Engineer: The binder covers a patch made of several loops and the start of a helix on a STAS/SEC14 domain-containing protein from Sphingomonas.

The target sequence is: MTLIPIADDPAFAAGIDPATRRLDFALFGHWDLPTVTRFETAIRATVARLPSLGIRPGDQVALFDTTRFTVQSPDVLAALGRIASDPRVTSRRIALVLASALLRMQAKRAMPHLAFFDSRDAALGWLAGNEPPPA

The starting minibinder is: HMSIVDYALKKLIAGAKKGMDEKELRKLAKKMTLKQLAKLYVAFEKIRRENPAVNTPAGQRIAEVLEEEMDKIAQRMERGEIPEDQ

Structure prediction before any mutation:
């Protein structure tokens, strides 16, 4: 029932819930490009762990909790957008949880293909089902 | 000769070291567009990360107030009260 921790960084946390085949990421604060690099490494490590848990890479879903993430520079947003489009770390469904109108504007411009949610519960419900993402 | 963003940044740096009246900070922020505020915020956070004298409780509060003011503008844009991208 608890997450298997993969990374615990001052700027982010990463874990796996094997019961629901879900990657769980939380992002914090204001980032620079070196932080994005560490985050990409953490994502790759998280995906690499999946076979040992009986999960075929690509069959998992992913939740990114950005409720404590702030405004980011264009360079950071572009780098995150490239990671979000990288097929080597792809997930079957990717949900982004946000609390900020400003961050929502930034994320929709950089990563328009992700599903956006105002609450963790709505995101979890969508990740568990097959229904289309909300509009 | 100094842009409003450069002027504001100087005031924020001084405020992080010596304190800054929140009312004056919000008044300054209201003179700026969302694009200008985002530029200011990114520049200030870079300085706070690099300079311990600026990375103070007052500096953290300044950053929080800027985030609040930017989010107010973004919320108005989402509600259709002002045009997006201004």
């Amino acid at each position: 029932m608890t997450l298997i921790p993969i990374a615990d960084d001052p700027a982010f946390a990463a874990g796996i819930d094997p019961a629901t085949r879900r990657l769980d990421f939380a992002l914090f604060g204001h980032w620079d490009l070196p932080t994005v690099t560490r985050f990409e490494t953490a994502i790759r490590a998280t995906v690499a762990r999946l076979p040992s848990l009986g999960i075929r890479p690509g069959d998992q879903v992913a939740l990114f909790d950005t409720t404590r993430f702030t405004v980011q520079s264009p360079d950071v947003l572009a780098a995150l957008g490239r990671i979000a489009s990288d097929p080597r770390v792809t997930s079957r469904r990717i949900a982004l949880v946000l609390a900020s109108a400003l961050l929502r504007m930034q994320a929709k411009r950089a990563m328009p293909h992700l599903a956006f949610f105002d609450s963790r519960d709505a995101a979890l419900g969508w990740l568990a089902g097959n229904e289309p993402p909300p509009a | 000769h100094m842009s409003i963003v450069d002027y504001a940044l100087k005031k924020l740096i001084a405020g992080a070291k010596k304190g800054m009246d929140e009312k004056e900070l919000r008044k300054l922020a209201k003179k700026m567009t969302l694009k200008q505020l985002a530029k200011l915020y990114v520049a200030f956070e870079k300085i706070r990360r690099e300079n311990p004298a600026v990375n103070t409780p007052a500096g953290q509060r300044i950053a929080e107030v800027l985030e609040e003011e930017m989010d107010k503008i973004a919320q108005r844009m989402e509600r259709g009260e002002i045009p997006e991208d201004q």

How do the two meet?

Analyst: The structures here are computed, so every effect on binding is a prediction rather than a measurement. The binder's third helix lies mainly across the target's loop residues His30, Asp32, Thr70, Val71 and Ser73. Its fourth helix meets the target's Ser100 and the helical Ala101, Leu102, Arg104 and Met105. Each design is compared with the running best, initially the starting sequence.

Engineer: What does D71R, in the fourth helix, do?

Analyst: It is expected to reduce affinity sharply. The binder's Asp71 hydrogen-bonds to the target's Ser100 and the backbone of Ala101 and Leu102. Exposed backbone NH groups at the start of a helix suit a carboxylate, and arginine, a positively charged donor, probably cannot take that role. The variant has no reliable placement on the target.

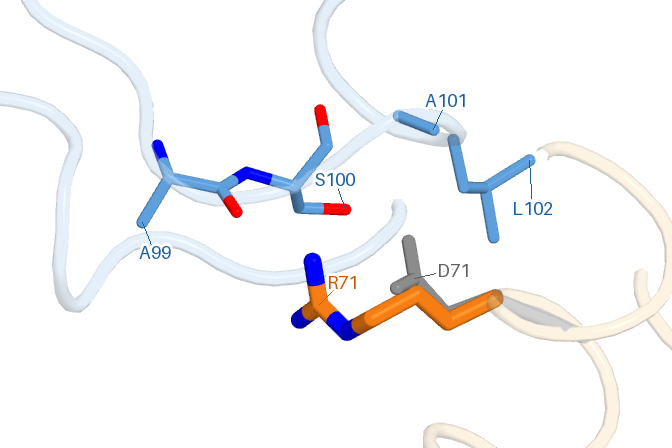
D71R is overlaid on the earlier pose near Ser100, Ala101 and Leu102, with the old side chain gray, the new one orange and target residues blue. Dashes in these pictures mark polar contacts in a single prediction; the description keeps to bonds found in a majority of the models.

Engineer: And G19P, in a binder loop?

Analyst: Predicted affinity stays about the same. Neither glycine nor proline touches the target steadily. Elsewhere, the binder's Arg49 settles against its salt-bridge partner, the target's Asp32, without evident benefit. The swap is not kept.

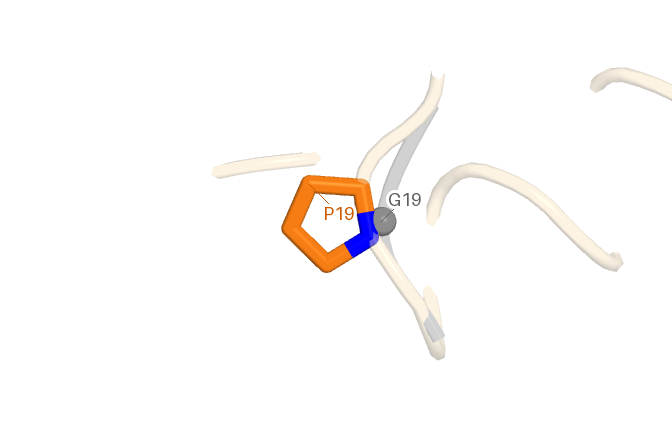
G19P is shown with no target residue close enough to draw.

Engineer: How about A74I, in the fourth helix?

Analyst: Expect a large reduction in affinity. The binder's Ala74 nestles against the target's Ala101 and Leu102, whereas the isoleucine design finds no dependable pose. The space probably fits a methyl group but not a branched side chain.

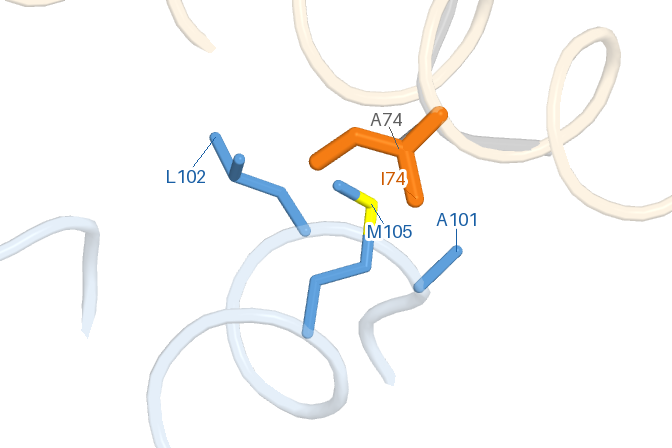
A74I is overlaid on the earlier pose beside the target's Ala101, Leu102 and Met105.

Engineer: What happens with E45Y, in the third helix?

Analyst: That swap is expected to reduce affinity. The binder's Glu45 rests against the target's His30. Aromatic rings can stack with histidine, but the tyrosine design's placement is uncertain, so a rigid ring may fit less well than a flexible chain.

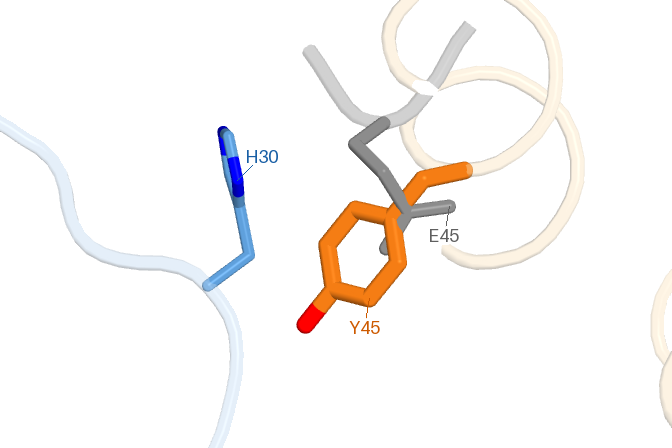
E45Y appears beside the target's His30.

Engineer: What about E78R, late in the fourth helix?

Analyst: Affinity is expected to fall. The binder's Glu78 touches the target's Ala101 and forms a salt bridge with Arg104. Reversing the charge plausibly turns attraction into repulsion, though the pose is too uncertain to show it.

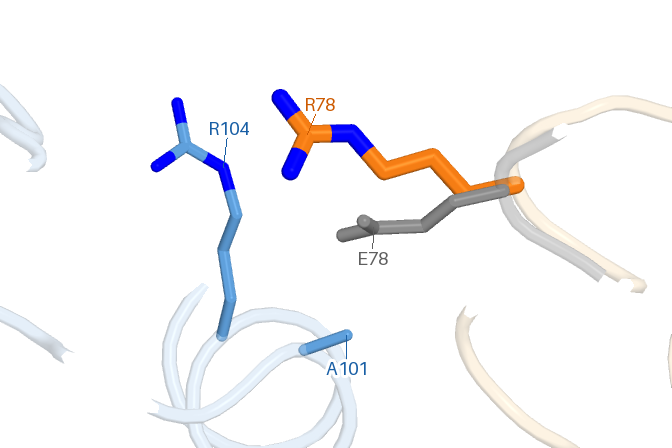
E78R appears near the target's Ala101 and Arg104.

Engineer: Suppose L34G, Y41F and A74D come together, across the third and fourth helices?

Analyst: Together they are expected to reduce affinity, and no trustworthy pose emerges. Glycine removes the side chain that meets the target's Leu102. Phenylalanine keeps the ring that lies against Val71 but lacks the hydroxyl, the likely source of a hydrogen bond to Thr70. Aspartate puts charge beside the nonpolar Ala101 and Leu102. Any of these could contribute.

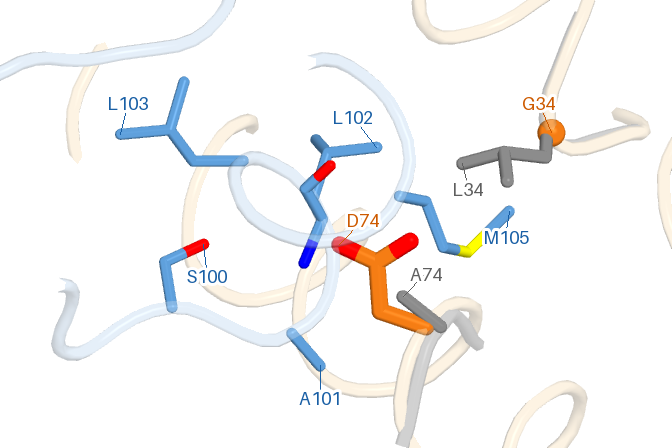
A74D and L34G are overlaid on the earlier pose near the target's Ala101, Leu102 and Met105.

Engineer: What does E45Q do?

Analyst: It is expected to enhance affinity, and becomes the running best. Glutamine lies against the target's His30 as glutamate does, with the same reach but no charge. That may suit a spot near the target's acidic Asp32. The binder's Arg49 also settles against Asp32, but it does so with G19P too, so that is a doubtful explanation.

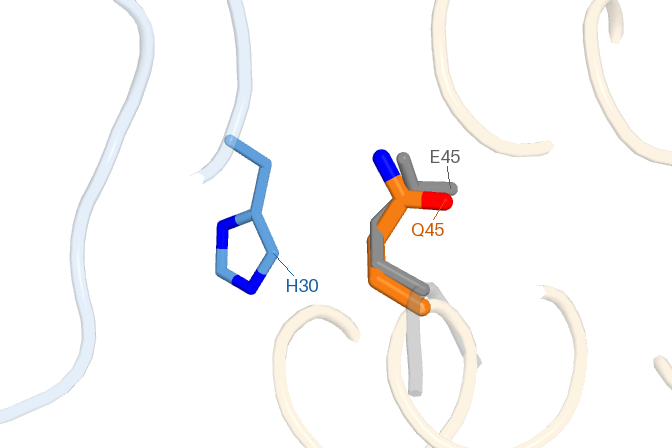
E45Q is drawn with the target's His30.

Engineer: With Gln45 in place, what about Y41G, in the third helix?

Analyst: Expected affinity is essentially unchanged. The binder's Tyr41 touches the target's His30 and Val71 and hydrogen-bonds to Thr70, while glycine only grazes Val71. The binder's Asp71 also loses its bond to Ser100. New contacts may compensate: the binder's Leu34 reaches Met105, Val42 meets Val71, and Arg49 hydrogen-bonds to His30. The running best keeps its tyrosine.

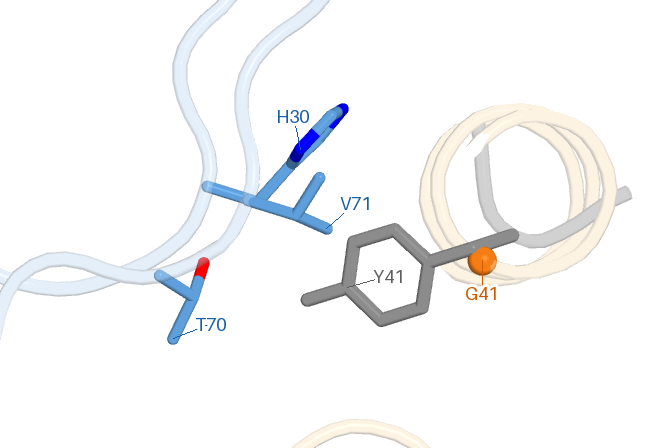
Y41G is drawn with the target's His30, Thr70 and Val71.

Engineer: And D71S?

Analyst: A steep reduction in affinity is expected, with no convincing bound arrangement. Serine can hydrogen-bond, but it is short and neutral. It probably cannot replace the carboxylate's hold on the target's Ser100 and the backbone of Ala101 and Leu102.

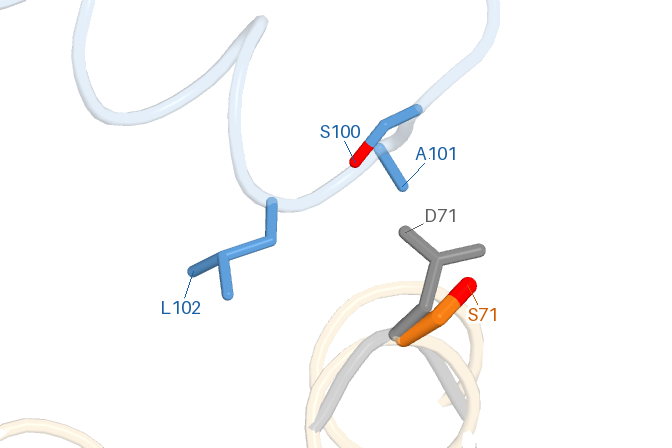
D71S is overlaid on the earlier pose near the target's Ser100, Ala101 and Leu102.

Engineer: How does the combination of R49W, M70V and A74W fare?

Analyst: It is expected to reduce affinity greatly. Tryptophan at binder position 49 cannot form the salt bridge to the target's Asp32. Valine shortens the side chain that reaches Val71 and Leu102, and the other tryptophan brings bulk against Ala101 and Leu102. The design has no settled pose, and the effects cannot be separated.

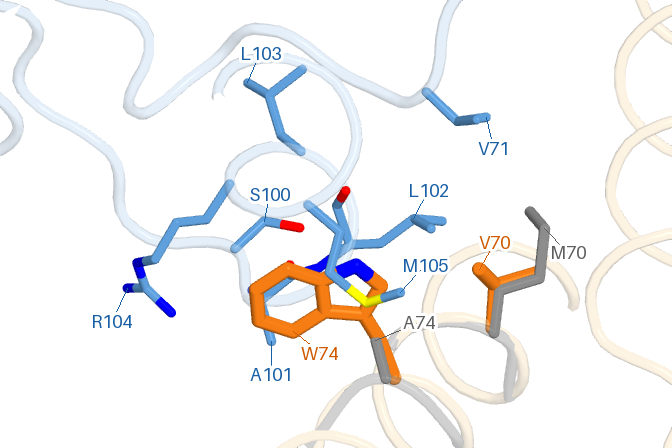
A74W and M70V are overlaid on the earlier pose near the target's Val71, Ala101 and Leu102.

Engineer: What does E78R do now that the binder carries Gln45?

Analyst: Here too it is expected to reduce affinity. This time the model shows the new arginine against the target's Arg104, with like charges close together where glutamate makes a salt bridge. That supports the electrostatic reading.

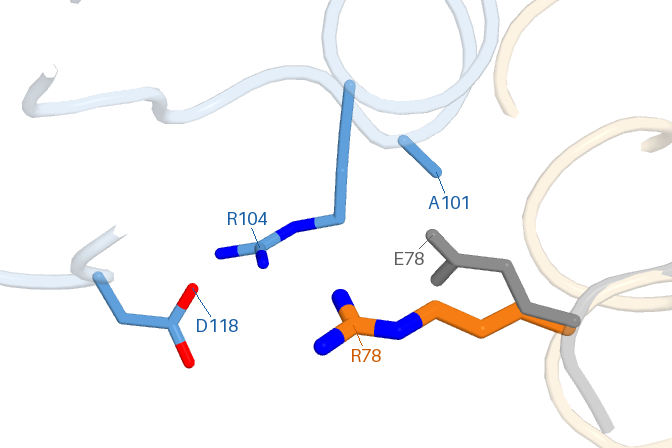
E78R is drawn with the target's Ala101, Arg104 and Asp118.

Engineer: What about Q45N?

Analyst: Predicted affinity drops sharply. Asparagine still touches the target's His30, and the binder's Arg49 gains a hydrogen bond to that histidine, so the contacts do not explain the loss. Asparagine is one carbon shorter and less comfortable in a helix, either of which might matter.

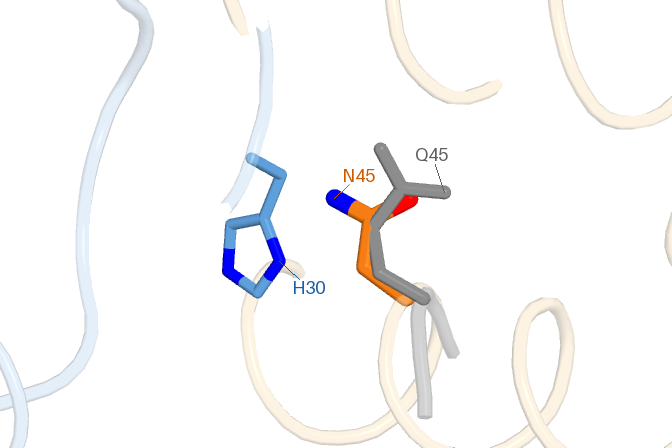
Q45N is shown next to the target's His30.

Engineer: And K23E, in the second helix?

Analyst: No real change in affinity is expected. Neither side chain has a lasting contact with the target, which probably explains why the charge reversal is tolerated. The running best stands.

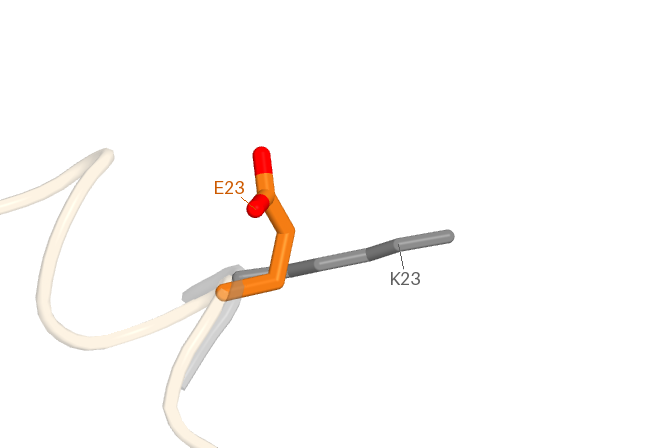
K23E is shown with no target residue within drawing range.

Engineer: How about E78V?

Analyst: Valine is expected to reduce affinity. It only brushes the target's Ala101 and cannot pair with Arg104. Since a neutral replacement also loses ground, the salt bridge itself seems valuable, beyond simply avoiding repulsion.

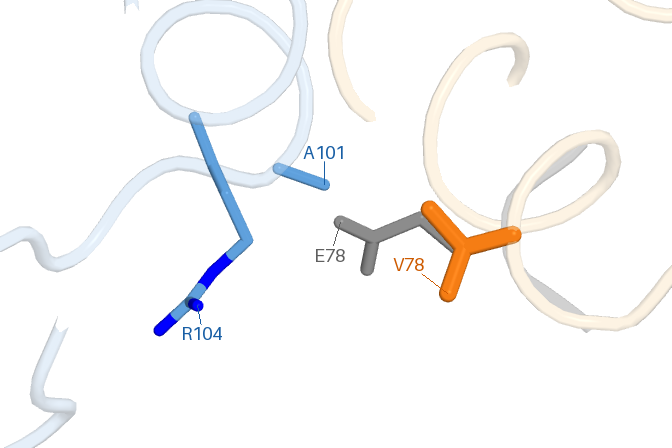
E78V is shown near the target's Ala101 and Arg104.

Engineer: What comes of D71E?

Analyst: This swap is expected to enhance affinity, and it joins Gln45 in the running best. Glutamate keeps the hydrogen bonds to the target's Ser100 and the backbone of Ala101 and Leu102, and now also lies snugly against Ser100 and Ala101. The extra methylene apparently improves the fit while preserving the carboxylate that arginine and serine lack.

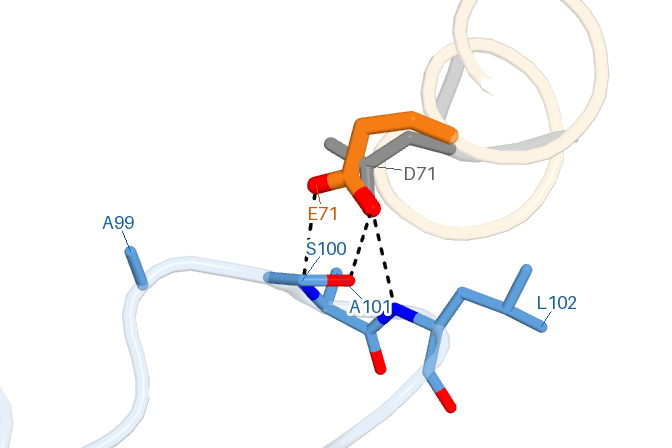
D71E is drawn with the target's Ser100, Ala101 and Leu102.

Engineer: What about E22D in the second helix, A38L in the third and Q86A at the tail, all together?

Analyst: Enhanced affinity is expected, and all three are carried forward. Binder positions 22 and 86 make no steady target contact before or after. Leu38 reaches farther than alanine and lightly touches the target's Val71, Gln72 and Gln106. It may fill some spare room, but no design isolates it, so the gain belongs to the set.

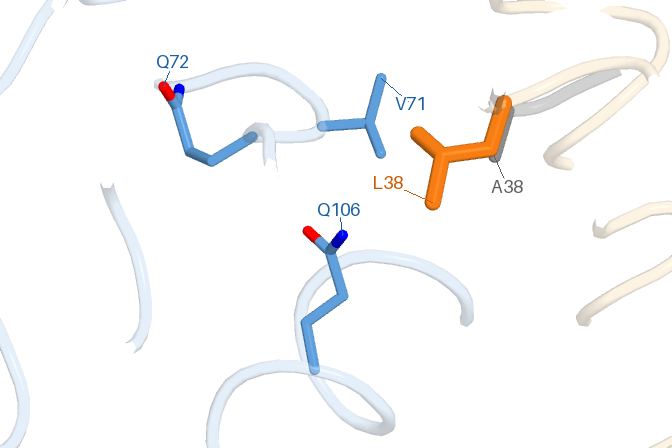
A38L is shown near the target's Val71, Gln72 and Gln106.

Engineer: And K39L, next door in the third helix?

Analyst: It should leave predicted affinity much as it is. Neither lysine nor leucine engages the target, so the added nonpolar surface appears to have no partner. The swap is not kept.

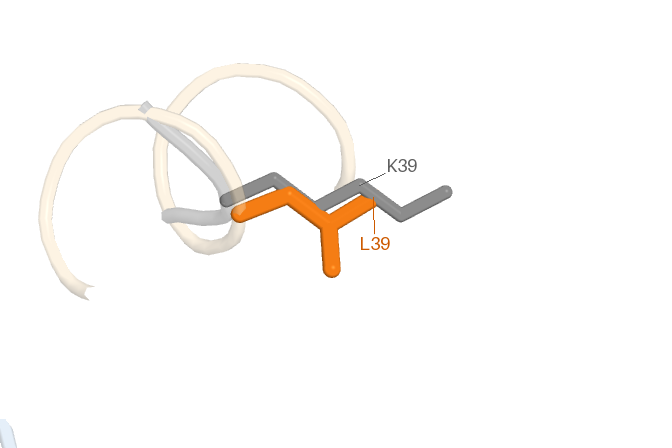
K39L is shown with no target residue near enough to include.

Engineer: What happens with Y41R, R49D and A74E together?

Analyst: Affinity is expected to fall steeply, and the binder's placement becomes unreliable. Arginine replaces the ring that meets the target's His30, Thr70 and Val71. Aspartate would face Asp32 with a like charge, and glutamate would crowd Ala101 and Leu102. Each is a plausible cost, but none can be singled out.

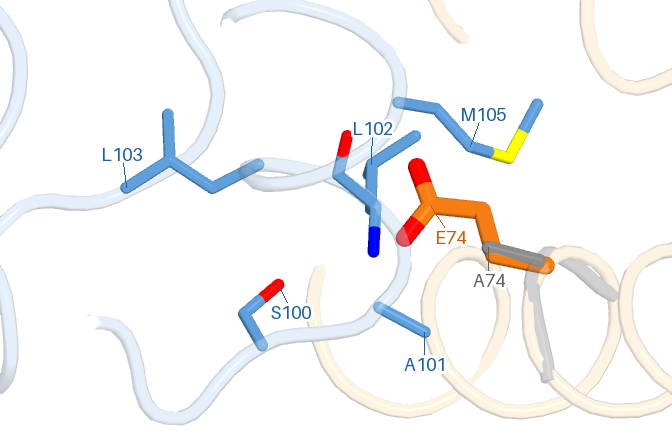
A74E is overlaid on the earlier pose beside the target's Ala101, Leu102 and Met105.

Engineer: What about M70Y, in the fourth helix?

Analyst: It is expected to reduce affinity substantially. The binder's Met70 rests against the target's Leu102. Tyrosine keeps that contact, touches Val71 and hydrogen-bonds to its backbone, and the binder's Leu38 also closes on Val71. However, the binder's Glu71 loses its bond to the backbone of Leu102. The ring may disturb that anchor enough to outweigh the new contacts.

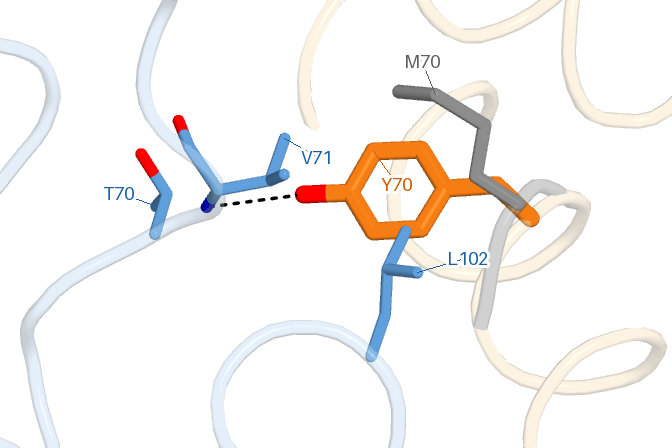
M70Y is drawn with the target's Thr70, Val71 and Leu102.

Engineer: Which design is best overall?

Analyst: The one carrying E22D, A38L, E45Q, D71E and Q86A. Its modelled interface is well defined, and it is expected to have much greater affinity than the start.

Its sequence is: HMSIVDYALKKLIAGAKKGMDDKELRKLAKKMTLKQLLKLYVAFQKIRRENPAVNTPAGQRIAEVLEEEMEKIAQRMERGEIPEDA

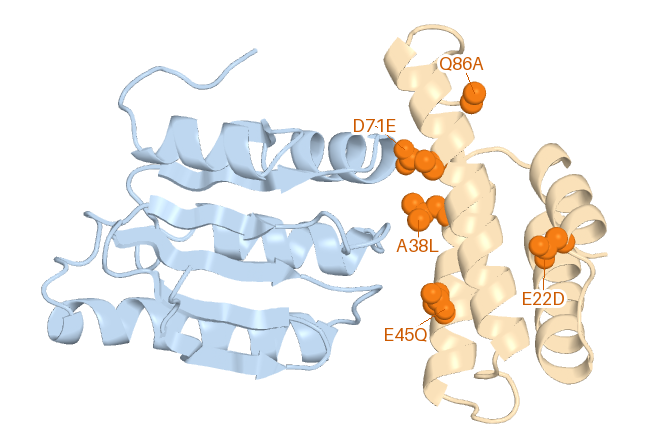
The final complex is shown with the target pale blue, the binder pale orange and the side chains that differ from the start as orange spheres.

Engineer: So what does this target want from a binder?

Analyst: The predictions favor a carboxylate at binder position 71, preferably glutamate, where the target's helix begins at Ala101 and Leu102. Nearby, they favor a small alanine at 74, a flexible methionine over tyrosine at 70, and glutamate at 78 to pair with the target's Arg104. Against the target's His30, glutamine at 45 does better than glutamate, tyrosine or asparagine.

The binder's Arg49 pairs with Asp32 and its Leu34 touches Leu102, though both are changed only in combinations, as is Leu38. Tyr41 sits in the interface yet appears dispensable, and single swaps at 19, 23 and 39 matter little. The predictions argue against losing the carboxylate at 71 or 78, adding bulk at 74, and gaining new contacts at the expense of the hydrogen bonds to the start of the target's helix.